Side-chain changes in a minibinder against a Planctomycetota cyclic nucleotide-binding domain-containing protein

The site on this target posed a problem of mixed chemistry. Its aromatic and aliphatic side chains lay among acidic and basic ones, so a binder had to cover nonpolar surface without leaving charges buried and unpaired. All structures were modelled, and whether a change strengthened, weakened or preserved binding was computed, not measured.

Target sequence: MKVELVRAELQRLLRQSPFRTFIITLKGGERAIIEHPENVAWDPRPGSSSDFYVLTGSLRLFSTFADVSSVAILSGGGDVPGEAIAE

Starting binder, 94 residues: MEEELERLLEMLKDQELSREERERIIDRAEELAGRLVDEKLAGYSKKVREKAKRMFRGMFILLRRITRKPLPRIPTVDELIDDMEEMAEEADAQ

Computed backbone of the complex, before any changes:
Amino acid sequence: MKVELVRAELQRLLRQSPFRTFIITLKGGERAIIEHPENVAWDPRPGSSSDFYVLTGSLRLFSTFADVSSVAILSGGGDVPGEAIAE
Amino acid sequence: MEEELERLLEMLKDQELSREERERIIDRAEELAGRLVDEKLAGYSKKVREKAKRMFRGMFILLRRITRKPLPRIPTVDELIDDMEEMAEEADAQ
């Protein structure tokens, strides 16, 4: 999956209103549950924007957008099914 | 230097900091973390050290933005060292 597509989708999900919890799944199977826009960031400078950092109460994760296998909204019933990036 | 960085990280747990105070503490902490990378990862290439600094850059961006409760747990210096050494070992193997 292209880095730019993953970054754009994460950016869209981080900006959503109301915020819906979503899950980042990495190719190795690791999962990060994102409950708030403040849980994820990356350096916005050009050339530095291929990596991202996740910080929650239980997780410190540094990864690359290229390792993301899917991003899915956690089920809550009101959204369109299948909004995962890997679609 | 590690003792100063640890104090700064502990100060960030304080919910009473003004936005300006928090930003000043984070700026200093990020500077010290960069120096810690250079010290602890001196045996690695510049590319590896710069990747560790990008990791901490992302972390400090999050710490600047966090305004909600419950706050994420602020890492200790030992955890930062563990994280950078783990990242460096993986990056160097490539």
């Amino acid at each position: 999956m292209k880095v730019e597509l993953v970054r754009a989708e994460l950016q869209r999900l981080l900006r959503q209103s109301p915020f819906r919890t979503f899950i980042i799944t990495l190719k190795g199977g690791e999962r990060a549950i994102i409950e708030h826009p403040e849980n994820v960031a990356w350096d916005p400078r050009p050339g530095s924007s291929s990596d991202f950092y996740v910080l929650t109460g239980s997780l410190r994760l540094f990864s690359t957008f290229a390792d993301v296998s899917s991003v899915a909204i956690l089920s809550g019933g009101g959204d369109v099914p299948g909004e995962a990036i890997a679609e | 230097m590690e003792e100063e960085l640890e104090r700064l990280l502990e100060m960030l747990k304080d919910q009473e900091l003004s936005r300006e105070e928090r930003e000043r503490i984070i700026d200093r902490a990020e500077e010290l973390a960069g120096r810690l990378v250079d010290e602890k990862l001196a045996g690695y290439s510049k590319k590896v050290r710069e990747k560790a600094k990008r990791m901490f850059r992302g972390m400090f961006i999050l710490l600047r933005r966090i305004t909600r409760k419950p706050l994420p747990r602020i890492p200790t210096v030992d955890e930062l060292i563990d994280d950078m050494e783990e990242m460096a070992e993986e990056a160097d193997a490539q």

The binder met the site with its third helix, the following loop and its fourth helix. Every change was made in the binder, and each mutant was built from and compared with the current lead, initially the starting design.

1. Met59 was changed to Arg and Glu79 to Trp. The methionine had packed against target Tyr53, and the glutamate had formed a salt bridge with target Arg60. The changes were predicted to weaken affinity and were not kept. No reliable binding mode emerged, so any explanation is tentative, but the mutant both placed a charge at a nonpolar contact and removed an ion pair.

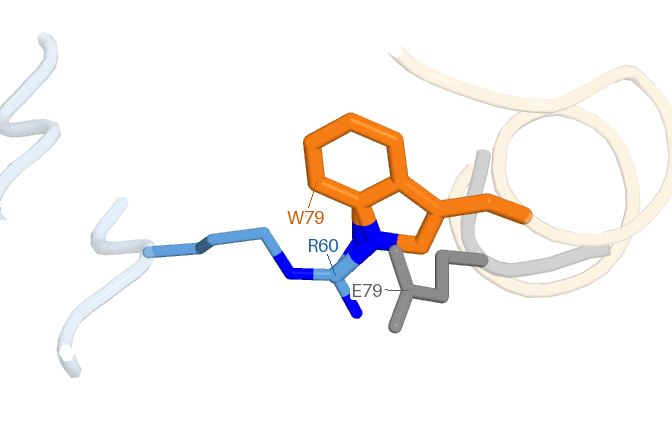
Glu79 to Trp beside target Arg60, with the old side chain in gray, the new one in orange and target residues in blue, as in all close-ups. The close-ups each come from a single predicted structure, whose polar contacts are dashed; a bond that most other predictions lack is treated as absent in the text.

2. Arg54 to Leu was combined with Asp83 to Trp. The arginine had touched target Ser48 and paired with target Asp51, while the aspartate had paired with target Arg60. Put simply, this mutant was expected to bind less tightly, and it was set aside. The complex could not be modelled with confidence, although giving up two salt bridges for nonpolar side chains was a plausible cause.

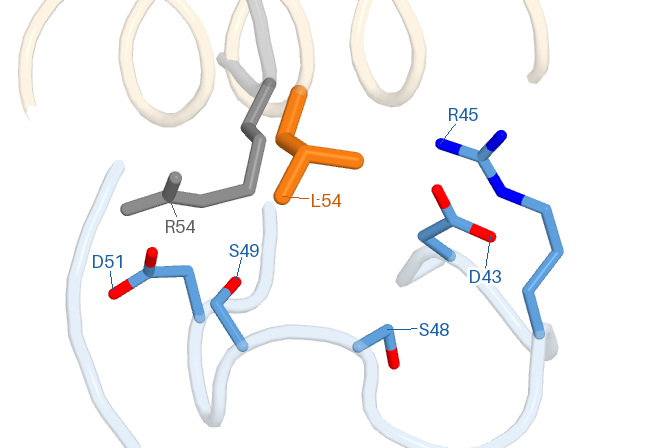
Arg54 to Leu, with target Asp43, Arg45, Ser48, Ser49 and Asp51.

3. Leu62, in the third helix, was changed to Val. It had rested on target Asn39, Val40, Ala41, Tyr53, Val54 and Leu55. Versus the current lead, the mutant was predicted to be the stronger binder, and it became the lead. Valine retained only Asn39, Val40 and Leu55, but binder Leu63 now also reached target Leu55. The shorter side chain may have let the helix settle more comfortably while keeping the contact nonpolar.

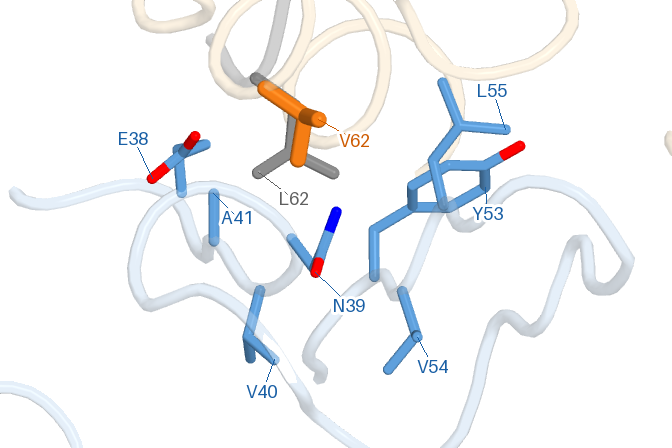
Leu62 to Val, with target Asn39, Val40, Ala41, Tyr53 and Leu55.

4. The changes were Arg57 to Trp, Val62 to Ala and Arg73 to Met. The arginines had lain near like charges, target Arg45 and Arg60 respectively, and the valine had packed on target Asn39, Val40 and Leu55. Together they pushed predicted binding downward and were dropped. With no dependable model of the complex, lost packing at position 62 could not be distinguished from effects of the other two changes.

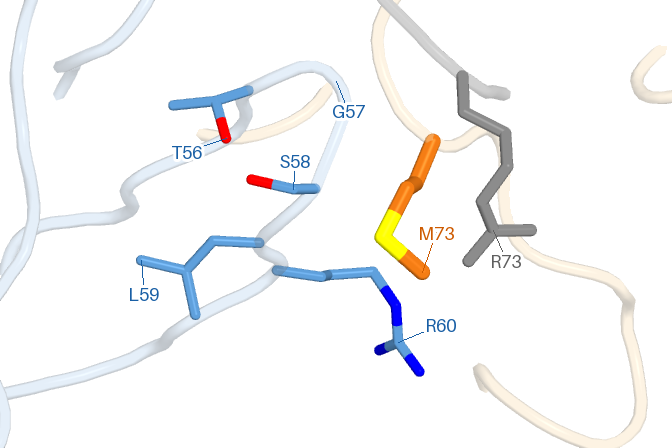
Arg73 to Met, with target residues Thr56 through Arg60.

5. This mutant carried Gly58 to Tyr, Arg73 to Val and Asp78 to Gly. The glycine had only grazed target Ala41 and Tyr53, the arginine had sat near target Arg60, and the aspartate had no persistent partner. Predicted binding improved greatly, and all three changes were adopted. Tyr58 packed against target Trp42, Asp43, Asp51, Phe52, Tyr53 and Phe62, and hydrogen-bonded to Ser49 and the Asp43 backbone. Val73 lay against target Gly57 and Ser58, with a backbone-to-backbone hydrogen bond to Gly57. Binder Arg54 also gained a hydrogen bond to target Ser49, and binder Arg68 a salt bridge to target Glu38. Filling the vacancy over the aromatic patch probably helped, although no change was isolated.

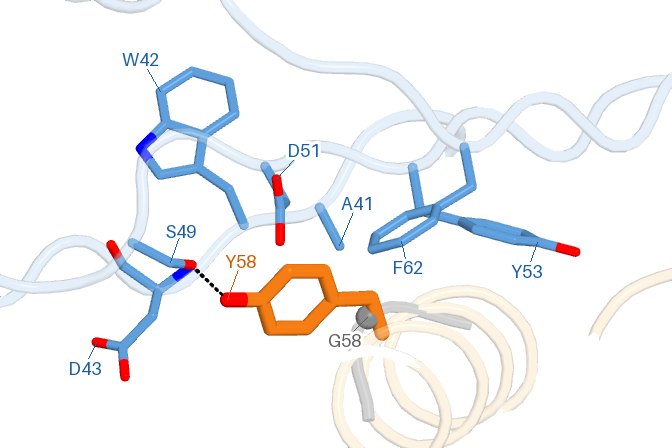
Gly58 to Tyr, with target Ala41, Trp42, Asp43, Ser49, Asp51, Tyr53 and Phe62.

6. Arg54 was changed to His and Glu79 to Ala. The arginine had bonded to target Ser49 and Asp51, and the glutamate to target Arg60. If these changes were made, the modelling indicated, binding would be severely compromised, so the lead stood. His54 found no stable partner, Ala79 scarcely reached Arg60, and binder Tyr58 lost its hydrogen bond to the target Asp43 backbone. Both replacements seemed to lack the reach and charge needed for ion pairing.

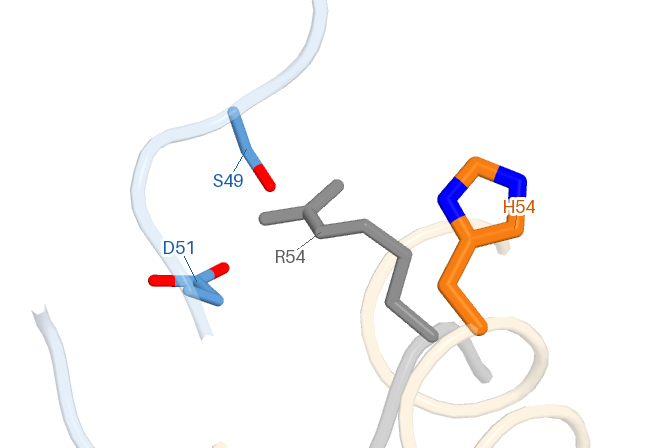
Arg54 to His, with target Ser49 and Asp51.

7. Met59 to Gly, Arg68 to Tyr and Asp83 to Asn were made together. These residues had engaged, respectively, target Tyr53, target His36 and Glu38, and target Arg60. The set was predicted to weaken affinity sharply and was not retained. Gly59 hardly met the target and Asn83 lost contact, while Tyr68 stayed on His36 and hydrogen-bonded to target Asn39. Binder Ile66, Val73 and Glu79 also lost packing. The new hydrogen bond apparently could not offset the missing ion pairs and nonpolar cover, and glycine may have loosened the helix.

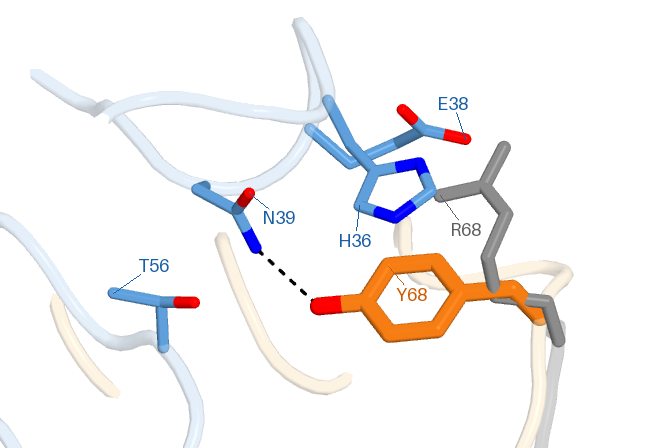
Arg68 to Tyr, with target His36, Glu38, Asn39 and Thr56.

8. The changes were Arg57 to Asn, Met59 to Leu and Val73 to Thr. The arginine had paired with target Asp43 while lying near target Arg45, the methionine had covered target Tyr53, and the valine had adjoined target Gly57 and Ser58. This mutant was expected to bind about as tightly as before, and the lead was unchanged. Asn57 made no lasting contact, Leu59 packed on Tyr53 and target Leu55, and Thr73 kept the backbone bond to Gly57. Removing an attraction and a repulsion together may have cost little, and leucine preserved the nonpolar character of position 59.

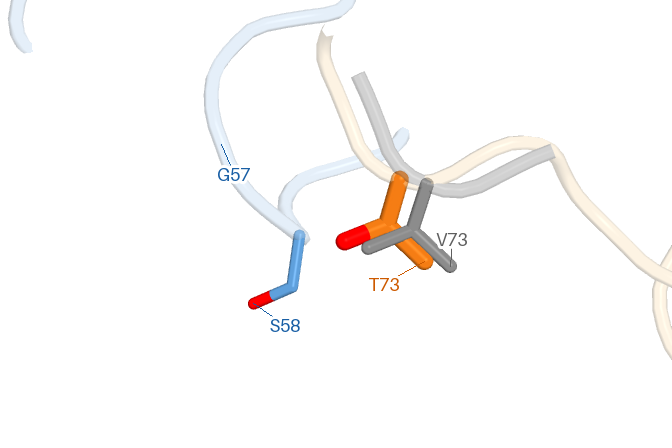
Val73 to Thr, with target Gly57 and Ser58.

9. Arg65 was changed to Met, Arg68 to Gln and Asp83 to Glu. Arg65 had packed on target Glu38 and hydrogen-bonded to the target Val40 backbone, Arg68 had engaged target His36 and Glu38, and Asp83 had paired with target Arg60. Against the current lead, this was the weaker binder by prediction, and it was discarded. Glu83 kept the salt bridge, whereas Met65 and Gln68 retained only packing, on Glu38 and His36 respectively. The loss of polar bonds around the acidic Glu38 was the likeliest cause.

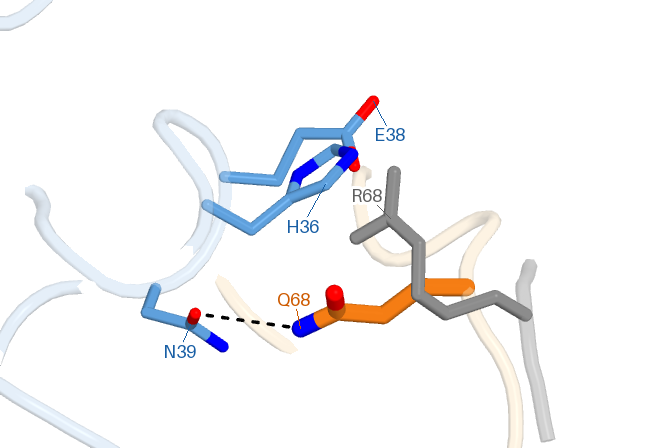
Arg68 to Gln, with target His36, Glu38 and Asn39.

10. Arg68 to Gln was paired with Pro72 to Gln. The arginine had bonded to target His36 and Glu38, and the proline had rested on target Leu55. Computed binding moved essentially nowhere, and neither change was kept. Gln68 lost steady contact, Gln72 lay against target Gly57, and binder Val73 lost its backbone bond to that residue. These loop contacts thus appeared dispensable, which pointed to Arg65 as the more important arginine removed in mutant 9.

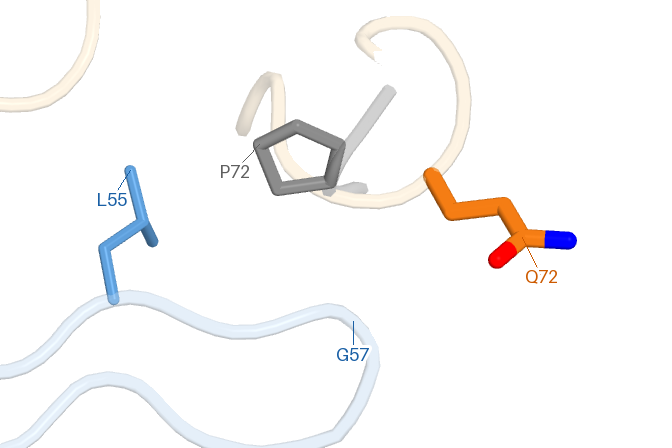
Pro72 to Gln, with target Leu55 and Gly57.

11. Tyr58 was changed to Ile and Val73 to Arg. The tyrosine had spanned the target's aromatic patch, with hydrogen bonds to Asp43 and Ser49, and the valine had adjoined target Gly57 and Ser58. Relative to the current lead, predicted binding was largely unchanged, so the lead remained. Ile58 still packed on target Trp42, Asp51, Phe52 and Tyr53, Arg73 again approached target Arg60, and neighboring contacts shifted. This suggested that the gain in mutant 5 owed more to nonpolar bulk at position 58 than to tyrosine's hydrogen bonds or the removal of Arg73.

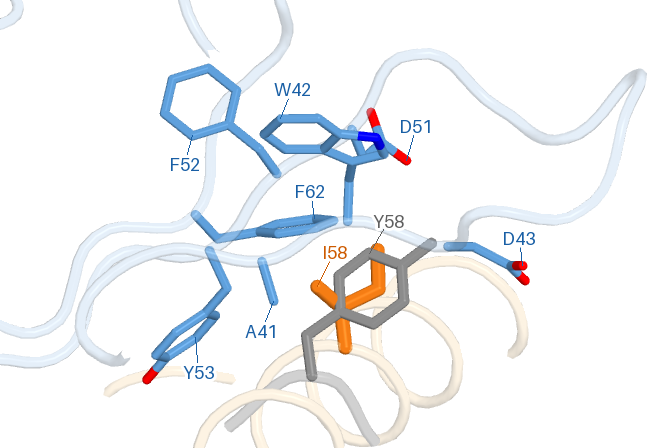
Tyr58 to Ile, with target Ala41, Trp42, Asp43, Asp51, Phe52, Tyr53 and Phe62.

12. This mutant carried Gln15 to Gly, Val48 to Ala and Met87 to Val. Only the methionine had steadily touched the target, at Phe62. The models indicated that binding would be improved, and all three changes were carried forward. Val87 still packed on target Phe62, binder Pro72 gained contact with target Thr56, and binder Ile66 lost contact with target Glu38. These small shifts did not explain the gain.

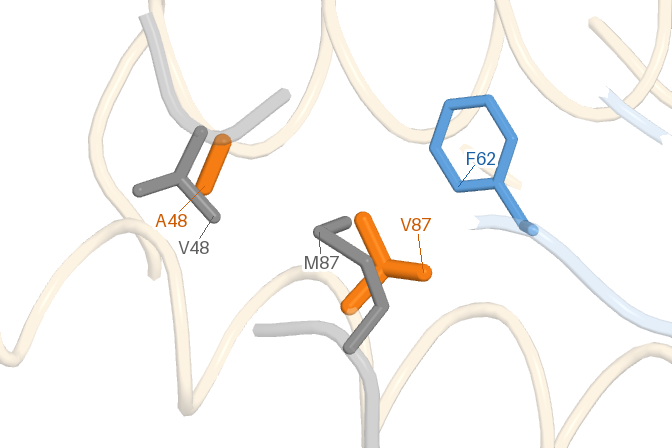
Met87 to Val and Val48 to Ala, with target Phe62.

13. Ile61 was changed to Trp and Glu89 to Arg. The isoleucine had packed on target Ala41 alone, and the glutamate had no regular partner. The pair was predicted to improve affinity and entered the lead. Trp61 extended across target Ala41, Trp42 and Asp43, while binder Arg57 lost both its salt bridge to Asp43 and its proximity to target Arg45. The broad indole ring was the likelier contributor, since Arg89 stayed clear of the target.

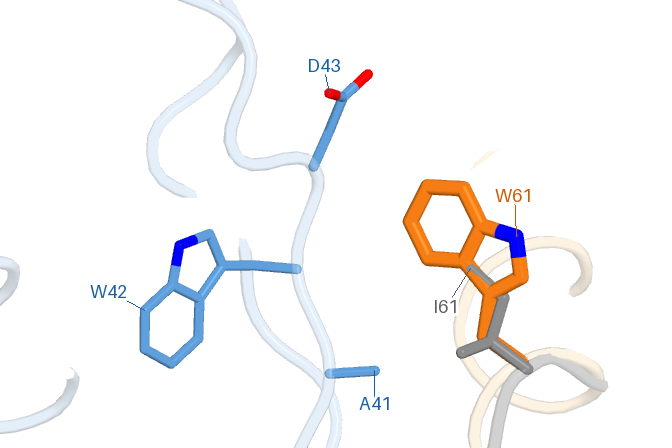
Ile61 to Trp, with target Ala41, Trp42 and Asp43.

14. Gly34 to Asn, in the second helix, was combined with Val77 to Ala, in the fourth. Neither residue had made sustained contact with the target. The mutant was expected to hold the target about as well as before and was not adopted. The replacements likewise made no steady contacts, consistent with positions outside the interface.

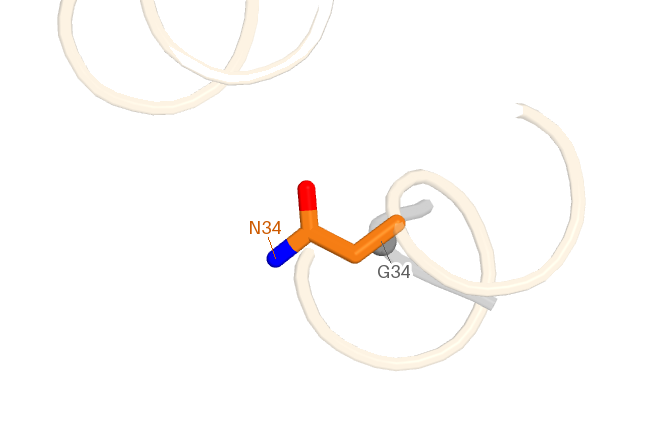
Gly34 to Asn, with no target residue near enough to be drawn.

15. The changes were Arg54 to Phe, Met55 to Gln and Val73 to Ile. The arginine had bonded to target Ser49 and Asp51, the methionine had covered target Tyr53 and Phe62, and the valine had adjoined target Gly57 and Ser58. Versus the current lead, the mutant was predicted to be much the weaker binder, and it was dropped. Phe54 lost contact, Gln55 set a polar amide against the same two rings, and Ile73 shifted its backbone bond to target Thr56. Binder Lys51 took over pairing with target Asp51, but binder Tyr58 and Val62 lost some packing. The changes at 54 and 55 probably unsettled the fit around the aromatic patch.

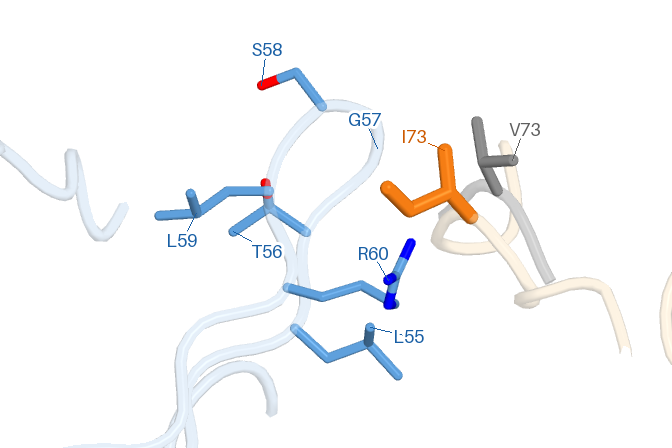
Val73 to Ile, with target residues Leu55 through Arg60.

16. Arg54 was changed to Glu, Val62 to Ser and Val87 to Ala. These had engaged, respectively, target Ser49 and Asp51, target Asn39, Val40 and Leu55, and target Phe62. The set pushed predicted binding steeply downward and was not kept. Glu54 still hydrogen-bonded to Ser49 but faced the like charge of Asp51. Ser62 bonded to the target Glu38 backbone and kept only its Leu55 packing, while Ala87 remained on Phe62. Binder Arg65 also lost its bond to target Val40. Charge repulsion and reduced nonpolar cover were both plausible causes.

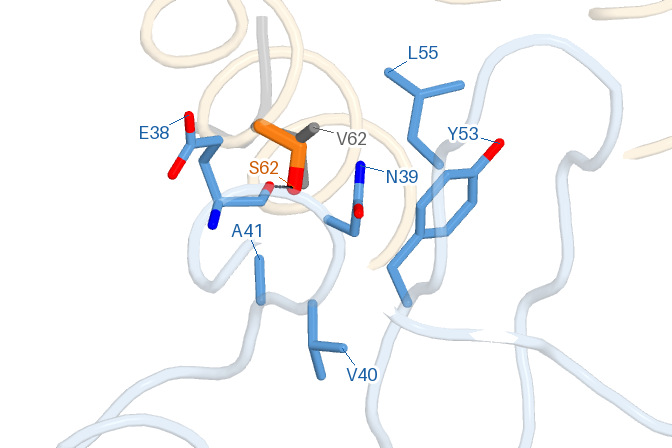
Val62 to Ser, with target Glu38, Asn39, Val40, Ala41, Tyr53 and Leu55.

17. This mutant carried Val62 to Asp, Arg65 to Glu and Ile66 to Ala. The valine had packed on target Asn39, Val40 and Leu55. The other two had touched target Glu38, with the arginine also bonding to the Val40 backbone. Predicted binding deteriorated greatly, and the lead stood. Asp62 hydrogen-bonded to the target Ala41 backbone but lay against nonpolar Ala41 and Leu55, while Glu65 and Ala66 all but withdrew from Glu38. Partly burying one carboxylate and placing another near an acidic residue was probably costly.

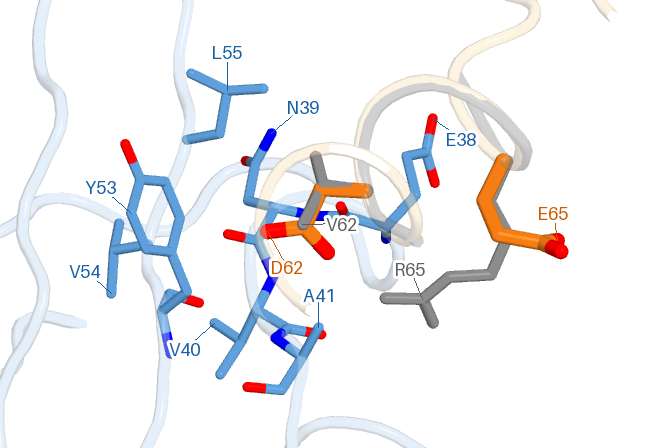
Val62 to Asp and Arg65 to Glu, with target Glu38, Asn39, Val40, Ala41, Tyr53, Val54 and Leu55.

The best design overall was mutant 13, which accumulated the changes of mutants 3, 5, 12 and 13. Its interface was modelled with confidence, and it was predicted to bind far better than the starting design.

Final binder sequence: MEEELERLLEMLKDGELSREERERIIDRAEELAGRLVDEKLAGYSKKAREKAKRMFRYMFWVLRRITRKPLPVIPTVGELIDDMEEVAREADAQ

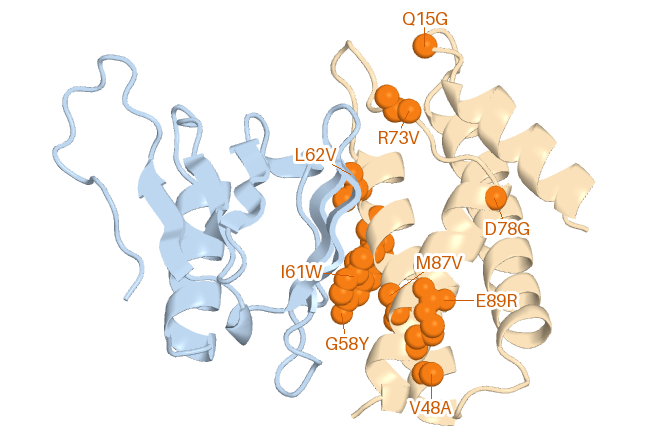
The whole final complex, with the target in pale blue, the binder in pale orange and side chains that differ from the start as orange spheres.

The predictions favored a binder whose third helix covered the target's nonpolar surface. This called for bulk at position 58 (Tyr, or apparently Ile) over target Trp42, Phe52 and Tyr53, and probably Trp at 61 across target Ala41 to Asp43. Position 62 suited a compact hydrophobic residue, with Val preferred to Leu. Nonpolar residues at binder positions 55, 59 and 87 completed the cover of target Tyr53 and Phe62.

Around this core, the predictions favored complementary polar partners: Arg54 for target Asp51, Arg65 for target Glu38 and the Val40 backbone, and acids at 79 and 83 for target Arg60. Binder positions 57, 68, 72 and 73 appeared more tolerant. The features to avoid were polar, charged or very small residues at 55, 59 and 62, acids facing target Asp51 or Glu38, and loss of the acids facing target Arg60. Each of these was tested only alongside other changes, so its individual cost remained an inference.